# A minibinder on the strands of a bacterial RNA-binding protein

The surface that the binder covered was a patch of β-strands and bordering loops on an RNA-binding protein from Bacillota, shown here as what may be a single domain. It offered backbone groups for hydrogen bonding, with hydrophobic side chains set among charged ones.

Target sequence: MSRKRVPLNQNECTADFRIGVPFEQNLHLNNMLGCEIDFVIKGLDTKSRSIVASRKDAMLKKRQIFYFDQDSSGQTKIHEDRIVQARVIAVAEKVVRAEIFGVETSILARDLSFDWLGDARERFQVGEHILVRILTIQGDSPETLSIHADVKSVEGNTSKENLKNCRVQGKYAGTVEDIHKGTVFVRLELGVNAIAHSCYDSRTVGKKDKVSFVVTHIDEDRNVAVGIITRIIKQNI

Starting 80-residue binder: GVLPLTIELPKGLELEISENKDGELFIHIEMKKNDKITERLMKKIMKVMEKAKGEIISGKKVKKLFKKFRKLQKEVEKEQ

Predicted complex (target, then binder):
């Protein structure tokens, strides 16, 4: 039996070298402060005890190996929809830059999470390995290669899967995610997206309030539970 | 405007590493001791690095290289 395909792990090509240069002082090294690097030795001279190496050449070789070289069935190791490990090389408030087997790309906040992401620096650290899904691959050669990837689709839309465990007349705790035109959007703690048409608490619900929710029916077309907020557990003031 | 990265190797050797704007790494092996044992170790280390020329050097490979450097140190010391 052939092995099942699993996410491609960075451990196959990761380097243990860490460059302790402050983030803001060197364009390439600063972007990778605290991150492992890969390199290729290009030349050596024993008399001068000198070695020249290249991070760029290592990245180009990784691109060739993982995006272009084919196995006996004509398959590349990385292809669209595959889940792979990425190295986080820089983090800003709304974007993560990641290196994905020799390709550096930006992953915007929308692609990082289904949930609201206030500051990406609270969830991601330079040097961390994360799982990403390859969305698109463009370019005919290692030199022209570019990709688009996300994090959120790796987690899947767990609300759709968790909806199967959601019962009509079930009672669940949840957090108010948004209020729009009288409709209250709730994320139930069992991982289900829900909407409320009414609230039995005398207080006015607010965004980020913790609430108790009773499911009255399941809307399969919208993948949500529909129901009633029965009380506010904790107000977010 | 930063200082080179320095990594200690066995027997008083150091790697000094700097990078230029084009992503080239310049690695220099500094010998803190100028004796025959240290020089022989440095030459053996350079030969190991030459055999790795052209390969991607990453996490596991670096660990294997450092283990090999420690073995070379023991071999050089025994040849005395």
């Amino acid at each position: 039996m052939s092995r099942k395909r699993v996410p491609l792990n960075q451990n196959e090509c990761t380097a243990d070298f860490r460059i302790g240069v402050p983030f803001e002082q060197n364009l390439h090294l600063n972007n990778m402060l605290g991150c492992e690097i890969d390199f290729v030795i290009k030349g050596l001279d024993t008399k001068s005890r000198s070695i020249v190496a290249s991070r760029k050449d290592a990245m180009l070789k990784k691109r060739q190996i993982f995006y272009f070289d084919q196995d006996s069935s004509g398959q590349t190791k990385i292809h669209e929809d595959r889940i792979v490990q990425a190295r986080v090389i820089a983090v800003a408030e709304k974007v993560v830059r990641a290196e994905i087997f020799g390709v550096e790309t930006s992953i915007l906040a929308r692609d990082l999470s289904f949930d609201w992401l206030g500051d990406a620096r609270e969830r991601f650290q330079v040097g961390e390995h994360i799982l990403v899904r390859i969305l698109t691959i463009q370019g005919d050669s290692p030199e022209t290669l570019s990709i688009h990837a996300d994090v959120k689709s790796v987690e899947g839309n767990t609300s759709k899967e968790n909806l199967k465990n959601c019962r009509v007349q079930g009672k669940y705790a949840g957090t108010v995610e948004d209020i729009h035109k009288g409709t209250v959007f709730v994320r139930l703690e069992l991982g289900v997206n829900a909407i409320a048409h009414s609230c039995y608490d005398s207080r006015t619900v607010g965004k980020k309030d913790k609430v108790s929710f009773v499911v009255t029916h399941i809307d399969e077309d919208r993948n949500v539970a529909v129901g009633i907020i029965t009380r506010i557990i904790k107000q977010n003031i | 405007g930063v200082l080179p990265l320095t990594i200690e190797l066995p027997k008083g050797l150091e790697l000094e590493i700097s990078e230029n704007k084009d992503g080239e790494l310049f690695i220099h092996i500094e010998m803190k001791k100028n004796d025959k044992i240290t020089e022989r170790l440095m030459k053996k280390i350079m030969k190991v690095m030459e055999k790795a020329k052209g390969e991607i050097i990453s996490g596991k490979k670096v660990k294997k290289l450092f283990k090999k450097f420690r073995k070379l140190q023991k071999e050089v010391e025994k040849e005395q």

Every structure and binding outcome here was computed, and none was measured.

At the start, the binder's second strand paired with the backbone of target R49, I51, A53 and R55. Its first helix lay against target I41, L44, T46, R49 and I51, and the following loop hydrogen-bonded to target F39 and I41. Each variant was made from the best design so far, called the parent, and compared with it. All replacements were in the binder, and target residues are marked as such.

## 1. L5A and E19D

With L5A and E19D, the binder's engagement with the target was predicted to improve. Loop residue L5 had rested on target I19, whereas alanine found no steady partner. In the first strand, E19 had touched target L29 and formed a salt bridge with target R55, which the shorter aspartate only grazed. V2 gained target M32 and M46 lost target T46. These changes, mostly losses, did not explain the improvement. Both replacements were carried forward.

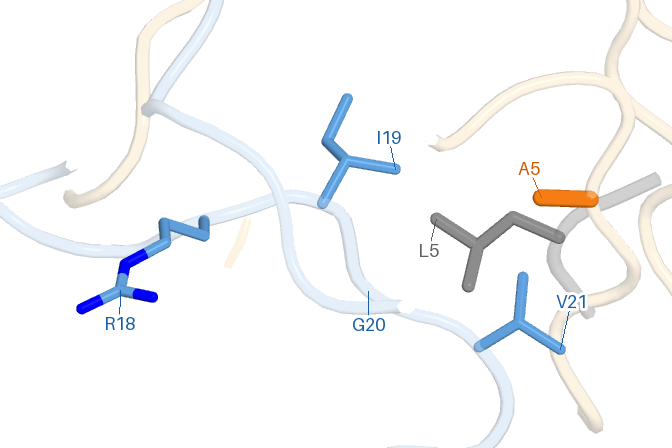
L5A beside target R18, I19, G20 and V21, with the old side chain gray, the new one orange and target residues blue. Each close-up shows one of several predicted models, with close polar atoms joined by dashes; the text follows the consensus of the predictions, so the two can differ.

## 2. E24Y and S58K

E24Y with S58K gave a binder predicted to be looser than the parent, and both were dropped. In the second strand, E24 had skimmed target A53, while tyrosine lay against target V52 and S54. Loop residue 58 moved from target D38 to target A15. Either larger side chain may have fitted poorly, but their effects could not be separated.

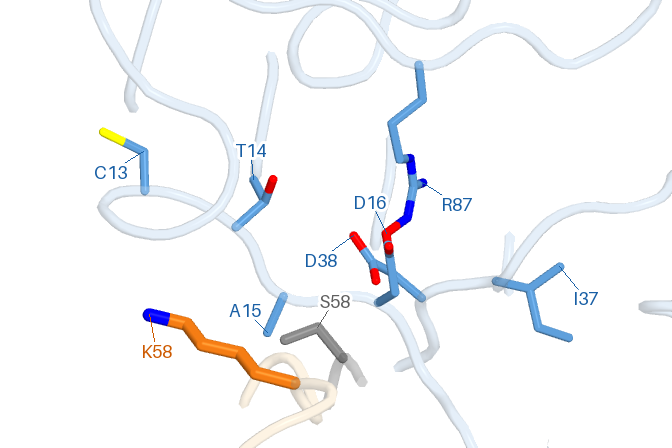
S58K near target T14, A15, D16 and D38.

## 3. S58T and F66M

The computed effect of S58T with F66M was neutral for binding, so the parent stayed. Threonine, another small hydroxyl-bearing residue, kept serine's contact with target D38. Position 66, in the second helix, had no steady target contact before or after, which may explain its tolerance.

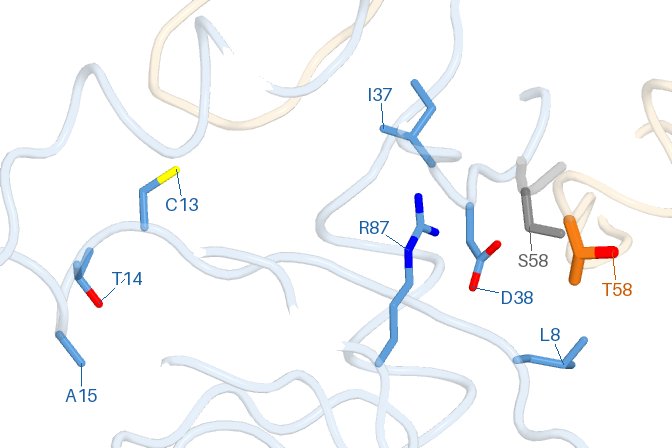
S58T near target T14, A15, I37 and D38.

## 4. D19M, E24I and S58T

Together, D19M, E24I and S58T strengthened predicted binding and were carried forward. Methionine settled against target R55, which aspartate had hardly reached, and I24 traded a faint contact with target A53 for packing on target S54. The binder shifted, leaving T58 only grazing target D38 and parting V2 from target M32 and F26 from target V52. Nonpolar contact with the arginine's long side chain plausibly helped, though no replacement was tested alone.

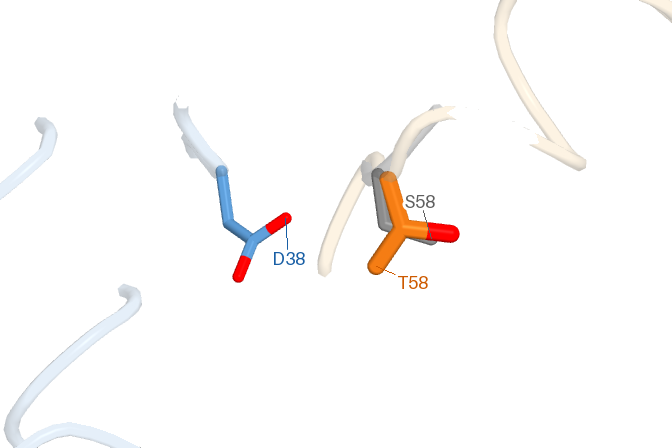
S58T beside target D38, with the old binder laid onto the new pose.

## 5. I24L and M42S

In predicted binding, I24L and M42S left the binder on par with the parent, and neither was kept. Leucine preserved the contact with target S54. In the first helix, serine gave up most of methionine's contact with target R49. As the binder moved, I29 replaced H28 in packing against that arginine and F26 regained target V52, perhaps compensating.

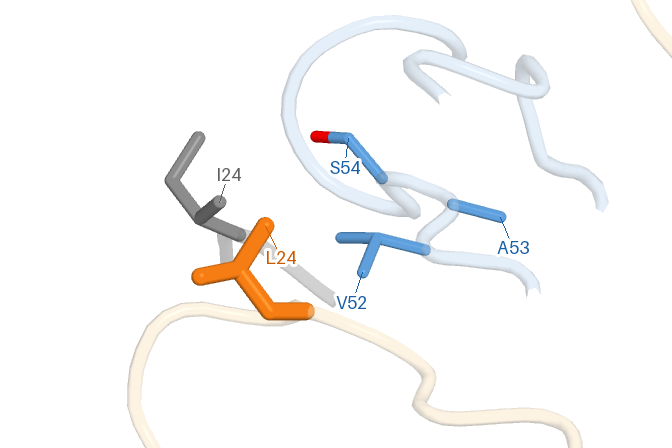
I24L beside target V52, A53 and S54.

## 6. L3K, I17F and M49Q

When the binder took on L3K, I17F and M49Q, its predicted engagement was severely impaired, and the parent stood. The variant could not be placed reliably on the target. Neither loop residue L3 nor strand residue I17 had held a steady target contact, but M49, in the first helix, had covered target I41 and I51. A polar amide would probably suit those isoleucines poorly, although the other replacements might have disturbed the binder's fold.

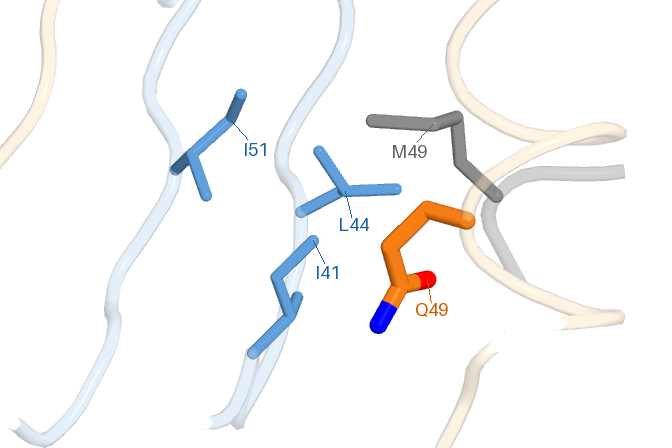
M49Q near target I41, L44 and I51.

## 7. I27T and E55N

The variant with I27T and E55N was modelled as looser than the parent and was set aside. In the second strand, threonine kept both the backbone hydrogen bond and the packing with target I51. Loop residue 55 still only brushed target F39, V40 and I41. The binder shifted, however, and L25 lost target R55. A smaller, more polar partner for target I51 was one possible cause.

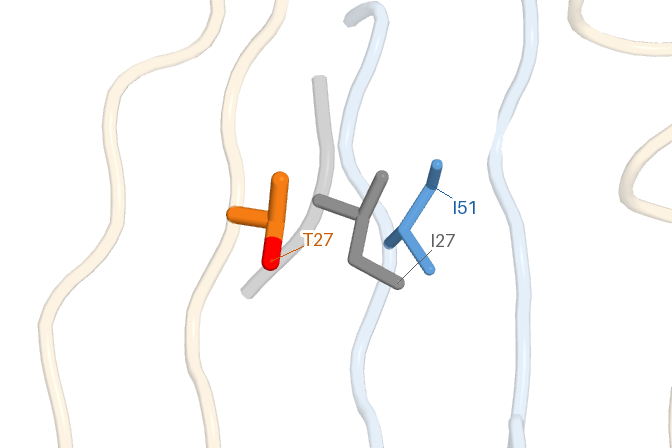
I27T beside target I51.

## 8. I7V, L15M and H28R

The predicted effect of I7V, L15M and H28R was neutral, leaving the parent unchanged. Loop position 7 and strand position 15 had no steady target contact in either form. H28 had packed against target R49 and hydrogen-bonded to the backbone of target S48 and R49; arginine instead brought a like charge near target R49. This looked unfavorable, so the contacts did not account for the tolerance.

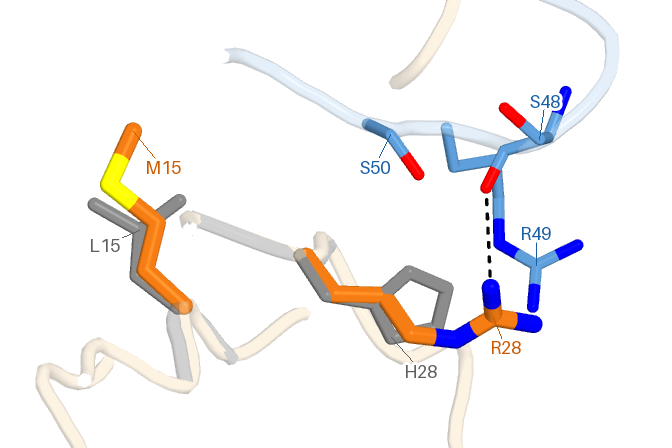
H28R and L15M with target S48, R49 and S50, the old binder laid onto the new pose.

## 9. L3I and K60I

L3I and K60I weakened computed binding and were discarded. I3 reached target L29, where leucine had made no lasting contact, while position 60 in the second helix remained without a steady partner. In the shifted pose, F26 met target V52 and the G59 backbone hydrogen-bonded to target D38. These added contacts left the decline unexplained.

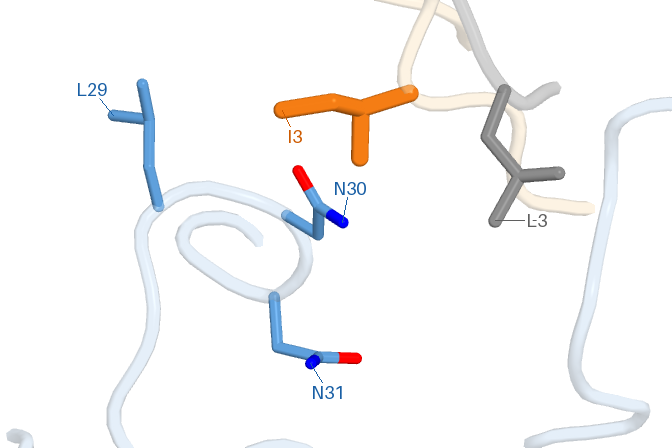
L3I near target L29, N30 and N31, with the old binder laid onto the new pose.

## 10. G54I and E55V

For predicted binding, G54I and E55V made the binder far inferior to the parent, which was retained. No dependable arrangement of the complex emerged. In the loop after the first helix, G54 had made a backbone hydrogen bond with target I41, while E55 had only skimmed the same strand. Glycine permits backbone angles that β-branched residues resist, so the loop may have lost its shape, though valine could also have contributed.

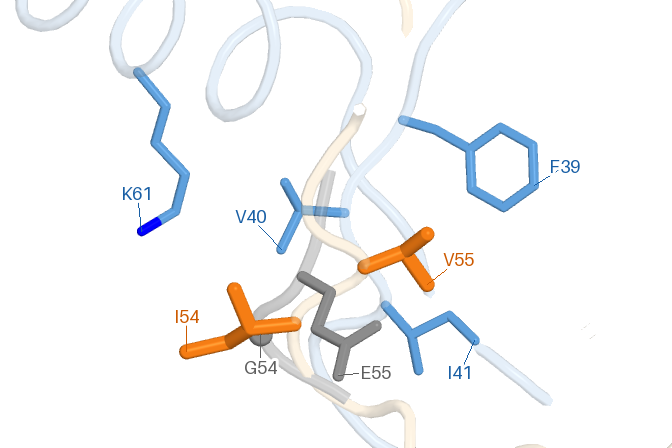
G54I and E55V near target F39, V40, I41 and K61, with the variant laid onto the parent's pose.

## 11. A5E and D22K

With A5E and D22K, engagement was predicted to be preserved, and the parent stayed. Position 5 still lacked a steady partner, and position 22 only grazed target K56 with either charge. Both loop positions were probably too peripheral for charge to matter much.

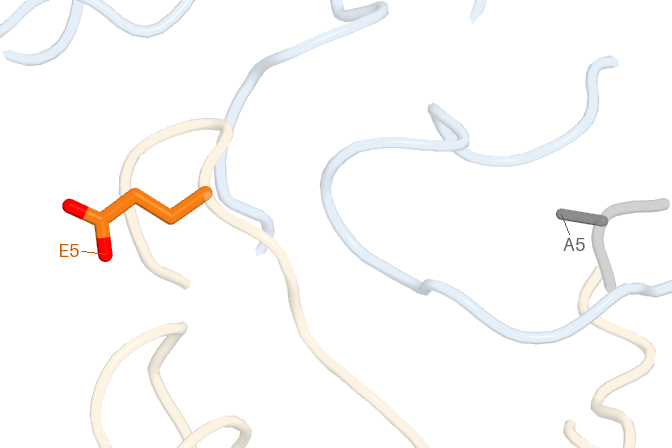
A5E, with the old binder laid onto the new pose and no target residue close enough to draw.

## 12. L25A and K53R

L25A with K53R yielded a binder expected to be looser than the parent, and neither was adopted. L25 had reached from the second strand to target F39, A53 and R55; alanine kept only the packing and backbone bond with target A53. In the loop, R53 lost lysine's contact with target L44 but hydrogen-bonded to the backbone of target K42. M19 also left target R55. Reduced hydrophobic coverage at either site could explain the decline.

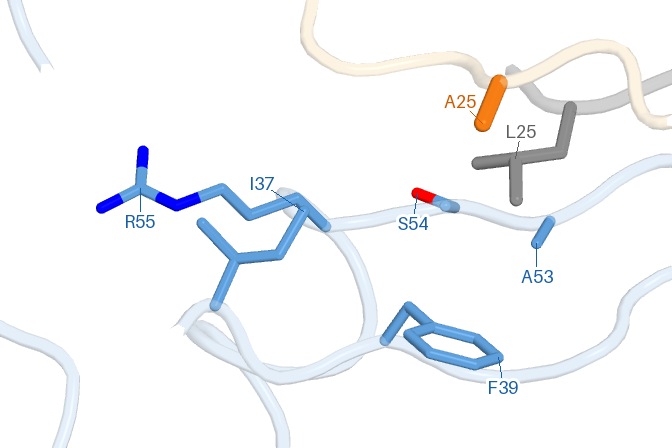
L25A among target I37, F39, A53, S54 and R55.

## 13. N20W and M46A

The modelled effect of N20W with M46A was unfavorable for binding, so the parent remained. In the first strand, tryptophan brushed target L29, where asparagine had had no steady contact. M46 had spanned target L44, T46, R49 and I51 from the first helix, whereas alanine scarcely reached the first two. I29 also lost a hydrogen bond to target R49. The short side chain probably left this patch underfilled, though tryptophan's share was unknown.

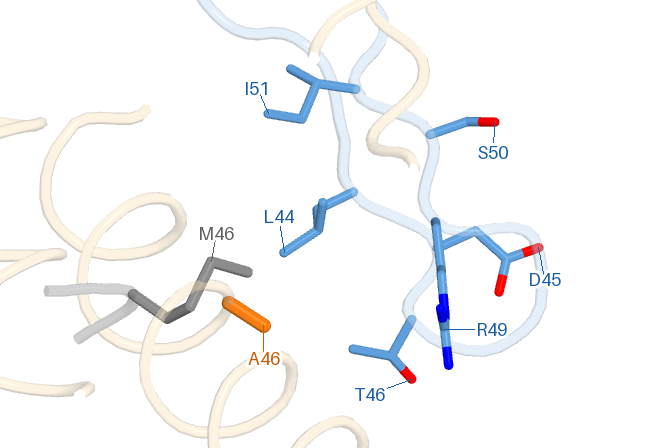
M46A facing target L44, T46, R49 and I51.

## 14. M46D and E50V

M46D and E50V greatly weakened predicted binding and were rejected. Of methionine's partners, aspartate kept only target T46. One helical turn away, valine barely reached target L44, against which E50 had rested. Target R49 lost its packing with M31 and a hydrogen bond from I29. Placing a short, charged side chain by a largely hydrophobic patch was probably costly, but E50V may have added to the loss.

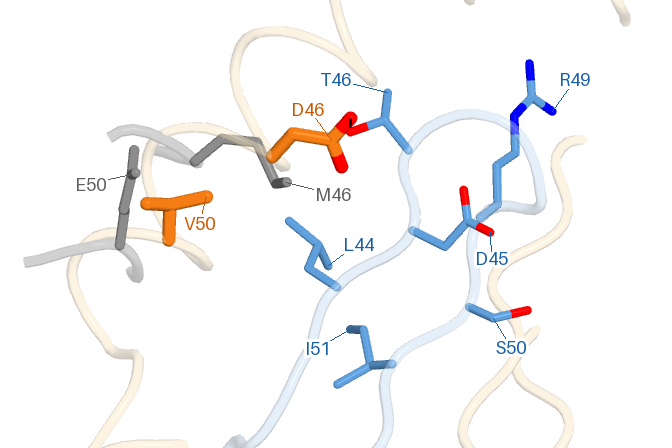
M46D and E50V near target L44, D45, T46, R49 and I51.

## 15. G23D and G59P

In terms of predicted binding, G23D and G59P made the binder superior to the parent, and both were kept. In the second strand, D23 retained glycine's backbone bond with target R55 and added packing and a salt bridge to it, despite the like charge of target E104 nearby. P59, early in the second helix, met target E36, where glycine had had no steady contact. I56 gained target D38, V62 gained target F39 and F26 regained target V52, while I29 lost a hydrogen bond to target R49. Charge pairing and a stiffer helix start may both have helped.

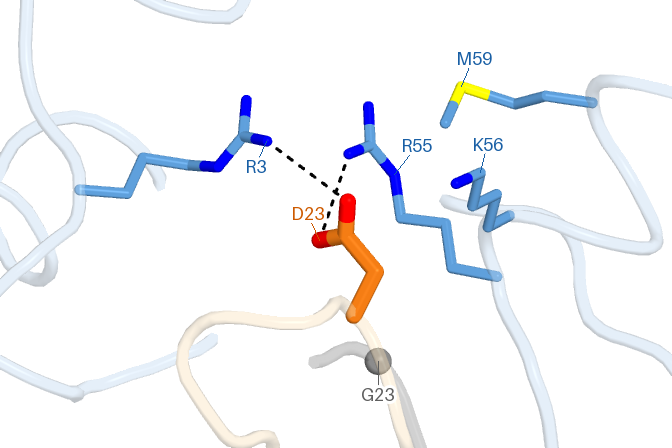
G23D near target R3, R55, K56 and M59.

## The final design and what the target favored

Variant 15 was the best overall, with predicted binding far better than at the start and a confidently modelled interface. It carried L5A, E19M (by way of aspartate), G23D, E24I, S58T and G59P.

Final sequence: GVLPATIELPKGLELEISMNKDDILFIHIEMKKNDKITERLMKKIMKVMEKAKGEIITPKKVKKLFKKFRKLQKEVEKEQ

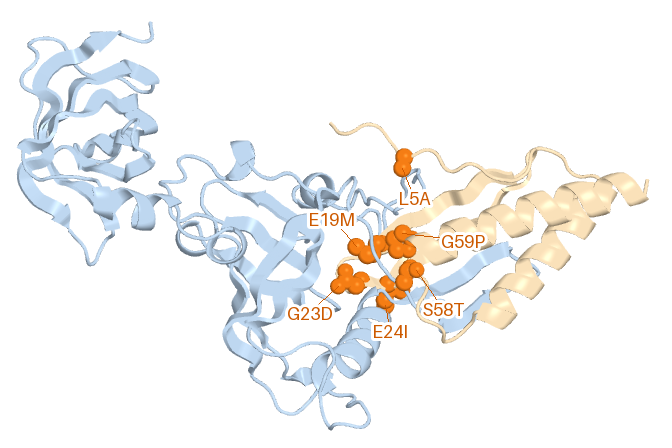
The whole final complex, with the target pale blue, the binder pale orange and side chains that differ from the start as orange spheres.

The predictions favored a binder anchored by backbone hydrogen bonds, from positions 23, 25, 27 and 29 to target R55, A53, I51 and R49, and from G54 and I57 to target I41 and F39. The final model also paired I17 with target A15. Around this framework they favored sizeable hydrophobic side chains at 25, 27, 46 and 49, covering target F39, I41, L44 and I51. Near target R55, the preferred combination was methionine at 19, aspartate at 23 and an aliphatic residue at 24. Serine or threonine suited 58, and proline at 59 accompanied a gain.

Because replacements came in groups, these assignments remained inferences. The predictions argued against shrinking the hydrophobic residues or making them polar, against β-branched residues at 54 and 55, and against assuming that extra contacts at the rim would improve binding.